A minibinder against a bacterial restriction endonuclease

Our target is a bacterial restriction endonuclease: MSVYIRVELQRQIRDCFGECCAYCRTAEFLTAMTFEFEHIIPLAVGGETVFENLCFACPSCNRYKGDRQTAIDSESGETVALFHPQEQVWGQHFSWSEMGTEMRGLTTVGRATIVGLQMNRPALMRARAMWVKLDEHPPKLT

We start from this minibinder: MSELAQAWMGILFNYNRLYGKEPGALAFFQKMGRLLEEQRSELSEEDYQVILKEVKKLVKEASQ

Computed backbone of the complex, before any changes:
Amino acid sequence: MSVYIRVELQRQIRDCFGECCAYCRTAEFLTAMTFEFEHIIPLAVGGETVFENLCFACPSCNRYKGDRQTAIDSESGETVALFHPQEQVWGQHFSWSEMGTEMRGLTTVGRATIVGLQMNRPALMRARAMWVKLDEHPPKLT
Amino acid sequence: MSELAQAWMGILFNYNRLYGKEPGALAFFQKMGRLLEEQRSELSEEDYQVILKEVKKLVKEASQ
Repeated sequence: MSVYIRVELQRQIRDCFGECCAYCRTAEFLTAMTFEFEHIIPLAVGGETVFENLCFACPSCNRYKGDRQTAIDSESGETVALFHPQEQVWGQHFSWSEMGTEMRGLTTVGRATIVGLQMNRPALMRARAMWVKLDEHPPKLT
Repeated sequence: MSELAQAWMGILFNYNRLYGKEPGALAFFQKMGRLLEEQRSELSEEDYQVILKEVKKLVKEASQ
């Protein structure tokens, strides 16, 4: 049974993230999936159901994240915090490769989050390649 | 159905729902058909045939 989240709060979160996944930035429109309202700090470890602790996430990122708050940075081997979608700026931790198909980590947090949430898995990179040719990816970032 | 195949079906259905009657829909679906052939080796034969059927249907509908 999922945690109840008021409709007004759901609308605020969906709008805050532009109907895109907070982590991989995939737009909900591009998929056959219904994206989810997820606790950034999990309920299991005391996270609260408030705007500042909620994000909009694709089911895949949500599943890979699970109840974790950390992952291993692929370059240093160190355990670091996952990217926090409400407190950190996406563009300071991630960028897109020249072709737009690969997400690049710019920091220890960015690299750890990419690996931890498997945001460069082959199926997603192939989907991005299709979306790039359709002029639907990468998302316009600020 | 694989994750890649689900992505194919998702954008086909959503684009058609939102833009299927707009100018440019035919070109979009024809382009999807060409892109599908480029990615054929990444799909099971079963998934490819499901997607191909949908692309052909949408091209036909958009040409009318």

Every structure and binding outcome here is computed, and none has been measured.

1. We begin with p.Glu3Gln in the binder's first helix and p.Phe28Ile in its second. Glu3 forms a salt bridge with target Arg121 and touches Ala123, while Phe28 rests on target Leu134. The predicted interface is likely worse than that of the start, which remains our working design. Gln3 hydrogen-bonds to Arg121 and still touches Ala123, but Ile28 makes no lasting contact. Losing either the charge pair or the aromatic packing could be responsible.

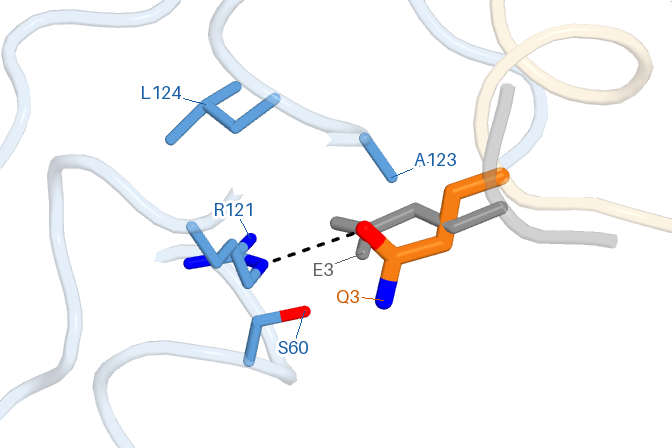
Binder p.Glu3Gln near target Arg121 and Ala123, with the old side chain gray, the new one orange and target residues blue. These views use one predicted model apiece and draw its polar contacts as dashes; some don't hold up in repeat predictions, and the text doesn't count them.

2. Take p.Tyr19Phe with p.Glu38Asp. Binder Tyr19 lies against target Phe29, and binder Glu38 pairs with target Lys133. With these substitutions, predicted binding holds about steady, and we keep neither. Phe19 loses its contact, and the shorter Asp38 hardly reaches Lys133, so neither original interaction seems essential here.

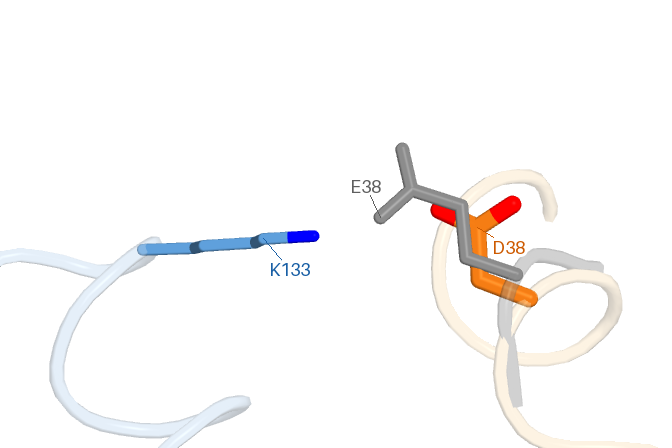
Binder p.Glu38Asp beside target Lys133.

3. Now consider p.Gly10Val and p.Tyr19Ser, both in the first helix. Gly10 grazes the target from Phe29 to Ala32, and Tyr19 leans on that same Phe29. The pair likely makes a far looser binder than the working design, and the model cannot place it reliably. Glycine has no side chain, so a branched valine may crowd the target, although serine could contribute too.

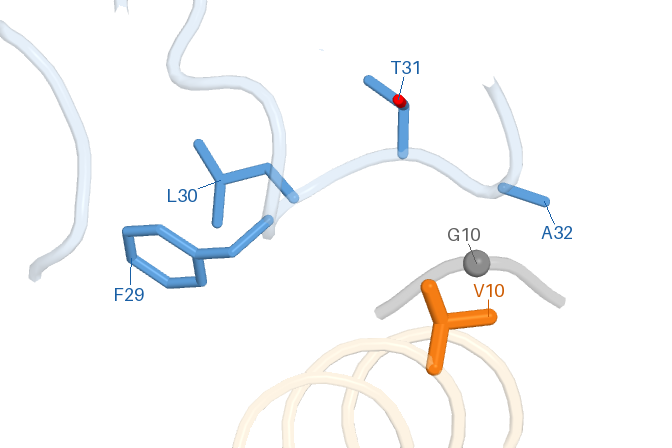
Binder p.Gly10Val with target Phe29, Leu30, Thr31 and Ala32.

4. This mutant carries p.Leu4Met and p.Ile11Val, again in the first helix. Leu4 sits against target Arg126 and Ala127, and Ile11 against target Leu30 and Met130. It is predicted to be a much weaker binder than the working design, and no dependable bound structure emerges. Both substitutions stay hydrophobic, which suggests that size or shape matters at one or both sites.

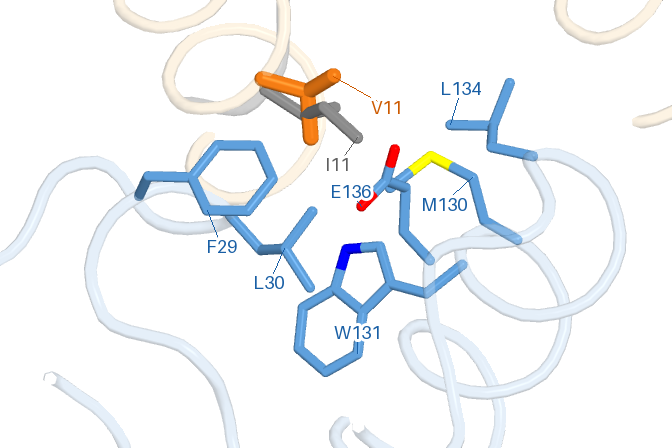
Binder p.Ile11Val among target residues including Leu30, Met130 and Leu134.

5. Next come p.Trp8Ala and p.Phe28Arg, replacing binder rings that touch target Met130 and Leu134, respectively. The modelled interface is plausibly as stable as before, and the working design stays. Ala8 still reaches Met130, while Arg28 has no steady partner. Binder Ala7 and Tyr15 gain contacts with target Trp131 and Glu136, perhaps offsetting losses at binder Ile11, Asn14 and Tyr19.

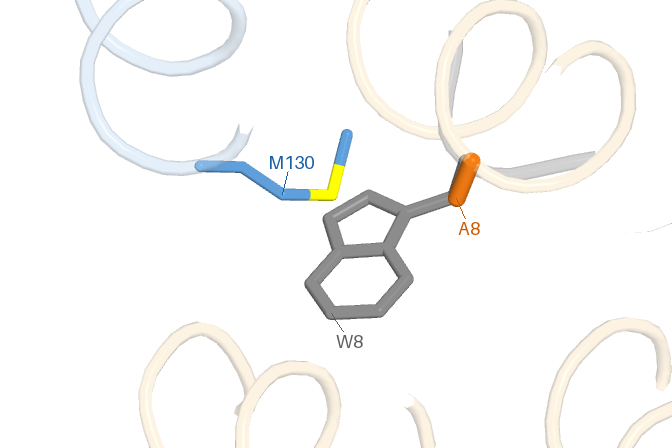
Binder p.Trp8Ala next to target Met130.

6. Here we have p.Asn14Tyr, p.Glu22Ser and p.Gln39Tyr. Asn14, in the first helix, hydrogen-bonds to the target backbone at Phe29 and Thr31, and Gln39, in the second, does so at Arg126. Glu22 sits in a binder loop without lasting target contact. The predicted interface is likely far better than the working design's, so all three are carried forward. Tyr14 trades its hydrogen bonds for packing against target Phe29 and Leu30. Tyr39 lies against target Arg126 and Met130 and hydrogen-bonds to the backbone of both. Binder Gln6 also gains a backbone hydrogen bond with target Ala32. The rings plausibly bury more nonpolar surface than the amides did, though we cannot credit any one substitution.

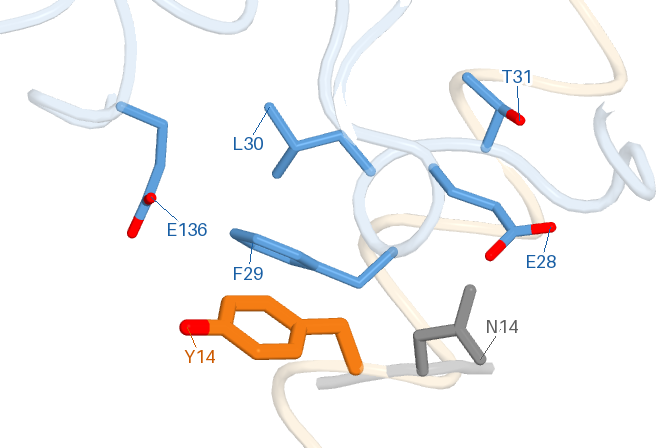
Binder p.Asn14Tyr with target residues including Phe29, Leu30 and Thr31.

7. On this background come p.Gln6Lys, p.Leu35Lys and p.Tyr39Asn. Gln6 meets target Ala32 and Met33, Leu35 in the second helix skims target Met130 and Lys133, and Tyr39 holds target Arg126 and Met130. With these substitutions, predicted binding weakens sharply, and the binder's placement is uncertain. Losing the ring could hurt, as could bringing positive charge near Lys133.

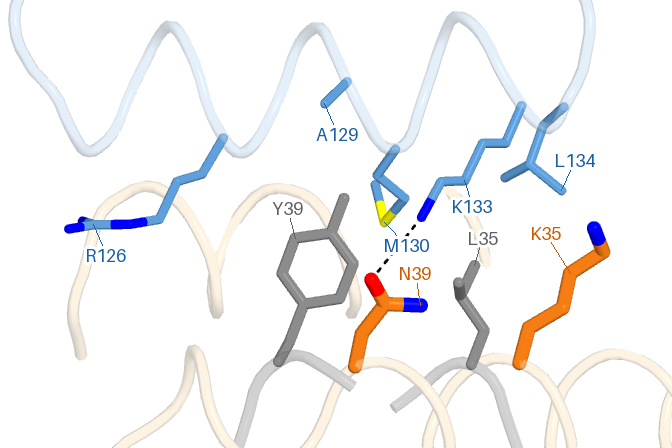
Binder p.Tyr39Asn and p.Leu35Lys near target Arg126, Met130 and Lys133.

8. Consider p.Gln6Leu, p.Trp8Met and p.Tyr39His. Gln6 contacts target Ala32 and Met33, Trp8 target Met130, and Tyr39 target Arg126 and Met130. Together, the changes are predicted to make a far looser binder than the working design. Leu6 and Met8 preserve their predecessors' contacts, but His39 only brushes target Lys133. Tyrosine's lost packing and hydrogen bonds are the natural suspects, although binder Leu4, Ile11 and Tyr14 also lose contacts.

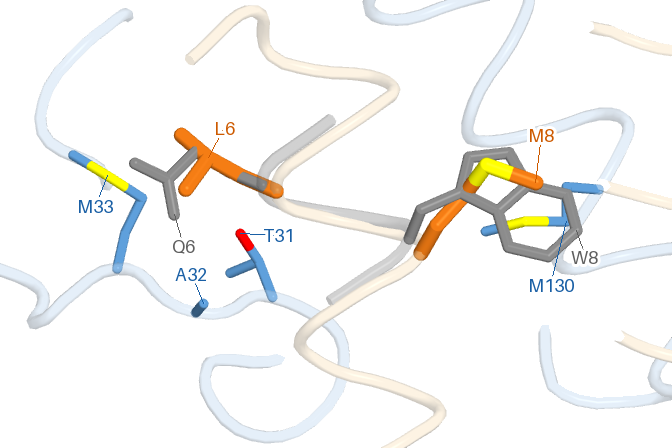
Binder p.Gln6Leu and p.Trp8Met with target Ala32, Met33 and Met130.

9. Both p.Gln30Lys and p.Leu35Lys fall in the second helix. Gln30 has no regular partner, and Leu35 lightly touches target Met130 and Lys133. As a variant of the working design, this is a much weaker predicted binder. Neither new lysine engages the target, and binder Glu38 loses its salt bridge to Lys133. Lys35 may repel that target lysine or compete for Glu38.

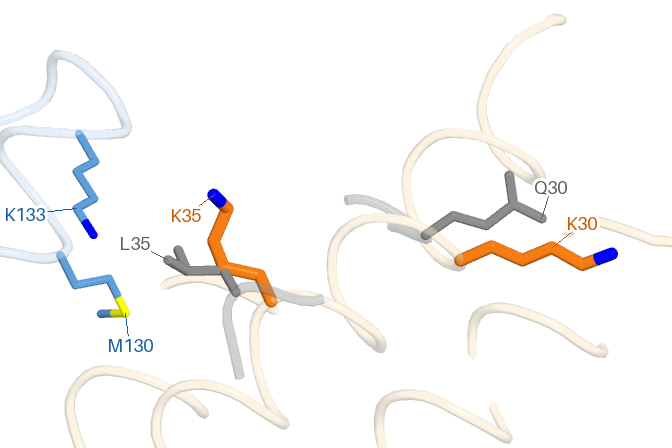
Binder p.Leu35Lys and p.Gln30Lys with target Met130 and Lys133.

10. Now p.Leu35Lys comes with p.Gln49Lys. Leu35 borders target Met130 and Lys133, while Gln49, in the third helix, makes no consistent contact. The modelled interface is plausibly far less stable than the working design's. Lys35 reaches target Leu134, but binder Glu38 again loses its salt bridge. The same result with a different companion substitution points toward Lys35.

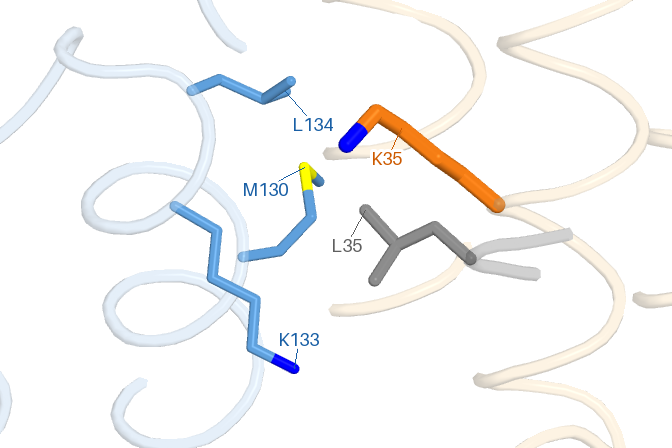
Binder p.Leu35Lys beside target Met130, Lys133 and Leu134.

11. This mutant combines p.Trp8Met, p.Gly10Thr and p.Tyr39Asn. Trp8 touches target Met130, Gly10 skirts target Phe29 to Ala32, and Tyr39 bonds to target Arg126 and Met130. Its predicted interface is likely far worse than the working design's. The binder shifts: Thr10 presses on target Thr31, Met8 and Asn39 lack steady contacts, and binder Leu4 leaves target Arg126 and Ala127. Added bulk at position 10 may displace a binder that Tyr39 no longer anchors.

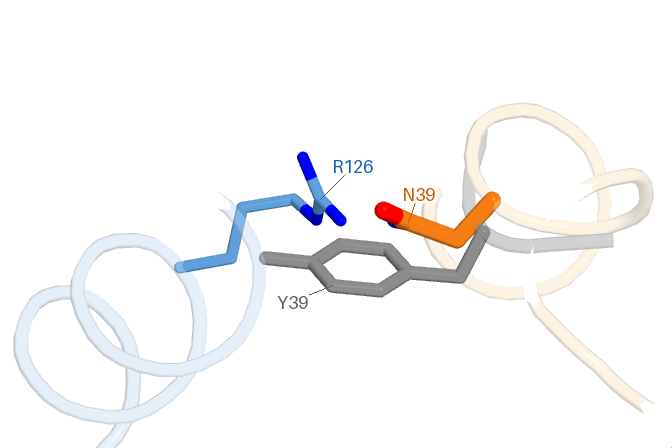
Binder p.Tyr39Asn near target Arg126, with the old binder laid onto the new pose.

12. Next, p.Gly10Thr joins p.Leu35Lys. Both old residues make only glancing contact, Gly10 with target Phe29 to Ala32 and Leu35 with target Met130 and Lys133. With this pair, computed binding falls far below that of the working design. There is no trustworthy structure to inspect, but crowding and charge repulsion would both fit what we have seen.

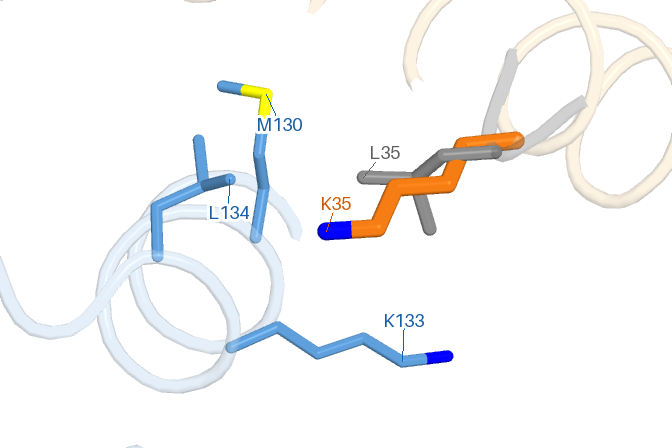
Binder p.Leu35Lys near target Met130, Lys133 and Leu134, with the mutant laid onto the working design's pose.

13. Take p.Gln6Gly with p.Gly10Thr. Gln6 hydrogen-bonds to target Ala32, backbone to backbone, and touches Met33, while Gly10 just meets target Phe29 to Ala32. These likely make a far looser binder than the working design, with no clear position in the model. Gly6 may destabilize the helix, and Thr10 may again be too bulky.

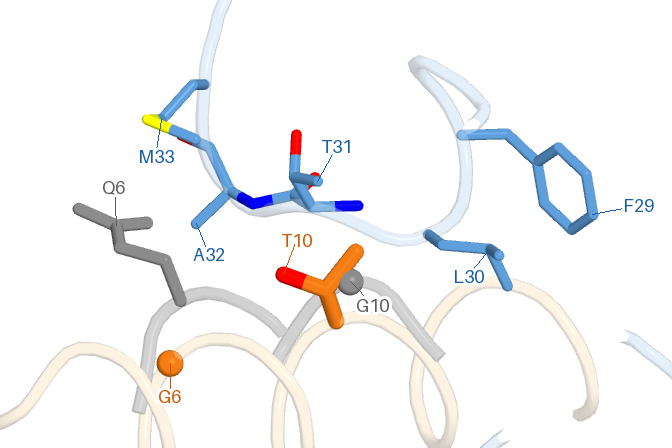
Binder p.Gly10Thr and p.Gln6Gly along target Phe29 to Met33.

14. Now we have p.Phe28Met and p.Leu35Tyr. Phe28 has no lasting contact in the working design, and Leu35 grazes target Met130 and Lys133. This mutant is predicted to be a stronger binder, and both substitutions are carried forward. Met28 stays unengaged, while Tyr35 settles against Met130 and Lys133. Its ring plausibly covers the methionine and the lysine's hydrocarbon stem without adding charge, though Met28 could help indirectly.

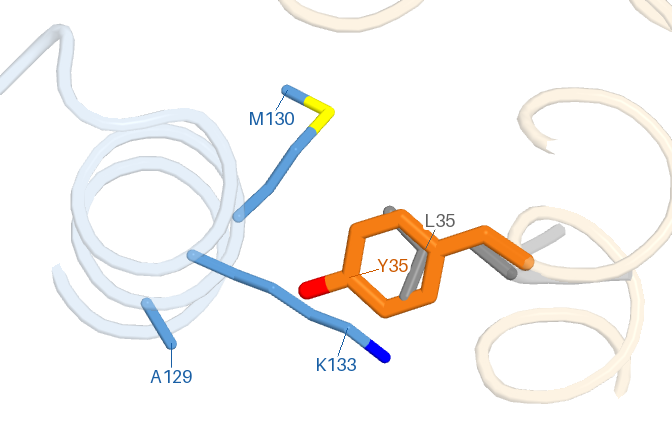
Binder p.Leu35Tyr beside target Ala129, Met130 and Lys133.

15. Consider p.Leu4Met with p.Tyr35Gln. Leu4 rests on target Arg126 and Ala127, and Tyr35 on target Met130 and Lys133. The modelled interface is plausibly much less stable than the working design's. Met4 keeps only Arg126, Gln35 merely brushes target Leu134, and binder Tyr39 loses its hydrogen bond to Arg126. Poorer packing at either substituted site could explain this.

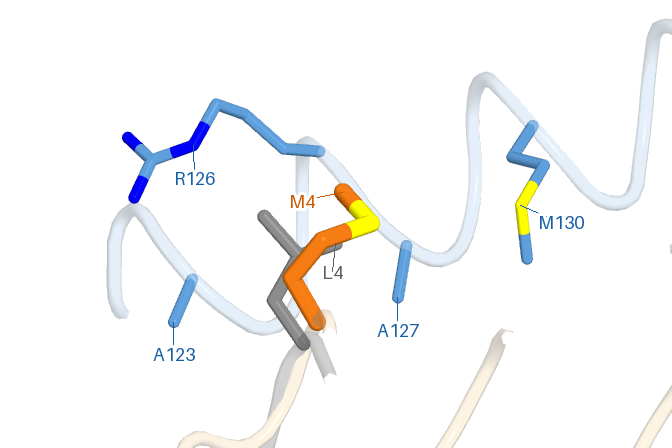
Binder p.Leu4Met among target Ala123, Arg126, Ala127 and Met130.

16. Here are p.Ala7Leu and p.Glu38Arg. Ala7, in the first helix, touches target Trp131, and Glu38 pairs with target Lys133. The predicted interface is likely far worse than the working design's. Leu7 reaches target Thr31, Met33, Leu124, Ala127 and Trp131, while Arg38 puts a positive charge beside Lys133. Repulsion may outweigh the extra packing, or leucine may overfill its space, since binder Leu4, Gln6 and Tyr35 each lose a contact.

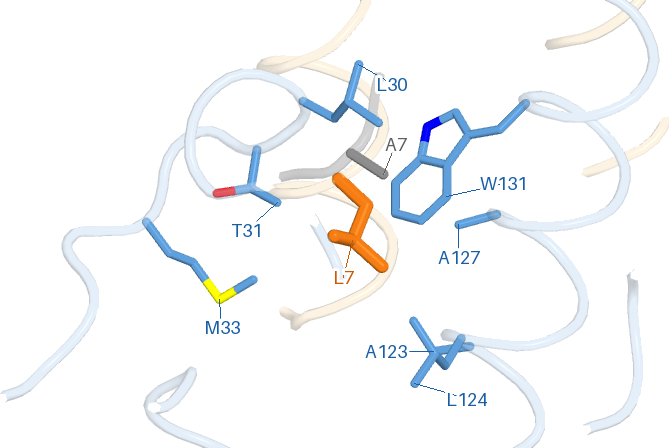
Binder p.Ala7Leu among target Thr31, Met33, Leu124, Ala127 and Trp131.

17. This mutant carries p.Gln6Lys, p.Tyr14Lys and p.Tyr35Lys. Gln6 contacts target Ala32 and Met33, Tyr14 target Phe29 and Leu30, and Tyr35 target Met130 and Lys133. With these substitutions, predicted binding weakens greatly relative to the working design, and no reliable complex appears. Charged, flexible lysines probably replace rings poorly on these largely nonpolar surfaces, but we cannot separate the three effects.

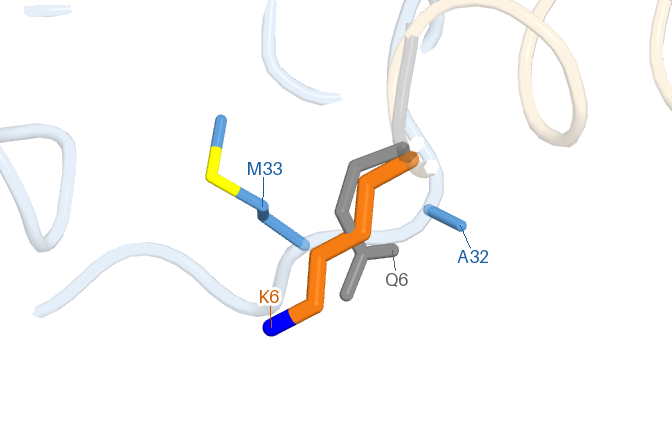
Binder p.Gln6Lys beside target Ala32 and Met33.

The best design overall is mutant 14, which carries p.Asn14Tyr, p.Glu22Ser, p.Phe28Met, p.Leu35Tyr and p.Gln39Tyr. Its interface is modelled with confidence, and it is predicted to bind far better than the start.

Here is its sequence: MSELAQAWMGILFYYNRLYGKSPGALAMFQKMGRYLEEYRSELSEEDYQVILKEVKKLVKEASQ

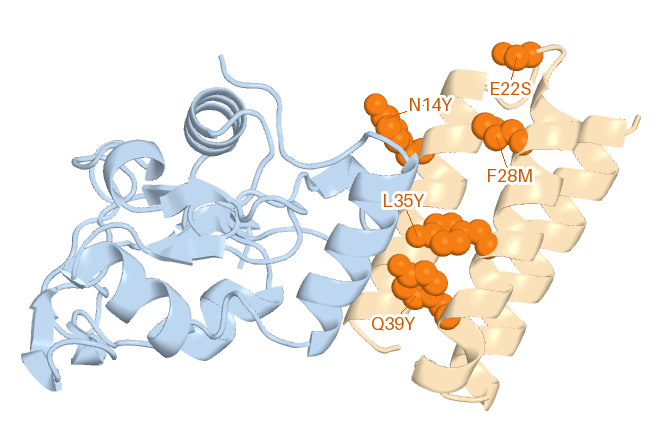
The whole final complex, with the target pale blue, the binder pale orange and side chains that differ from the start as orange spheres.

So what does this target want? The predictions favor tyrosines at three binder positions: 14 against target Phe29 and Leu30, 35 against target Met130 and Lys133, and 39 against target Arg126 and Met130, where it also hydrogen-bonds to the backbone. They favor keeping hydrophobic Leu4 and Ile11 on the binder's first helix, with small Ala7 and Gly10 between them. Acidic binder residues complement the target's positive charges, with Glu3 facing Arg121, Glu38 facing Lys133 and the untested Glu42 facing Arg126. Binder positions 8, 19 and 28 look more forgiving, at least in the starting design.

The predictions argue against positive charge at binder positions 35 and 38, valine or threonine at 10, and smaller polar residues or lysine in place of those three tyrosines. Because every mutant combines substitutions, each of these preferences remains an inference.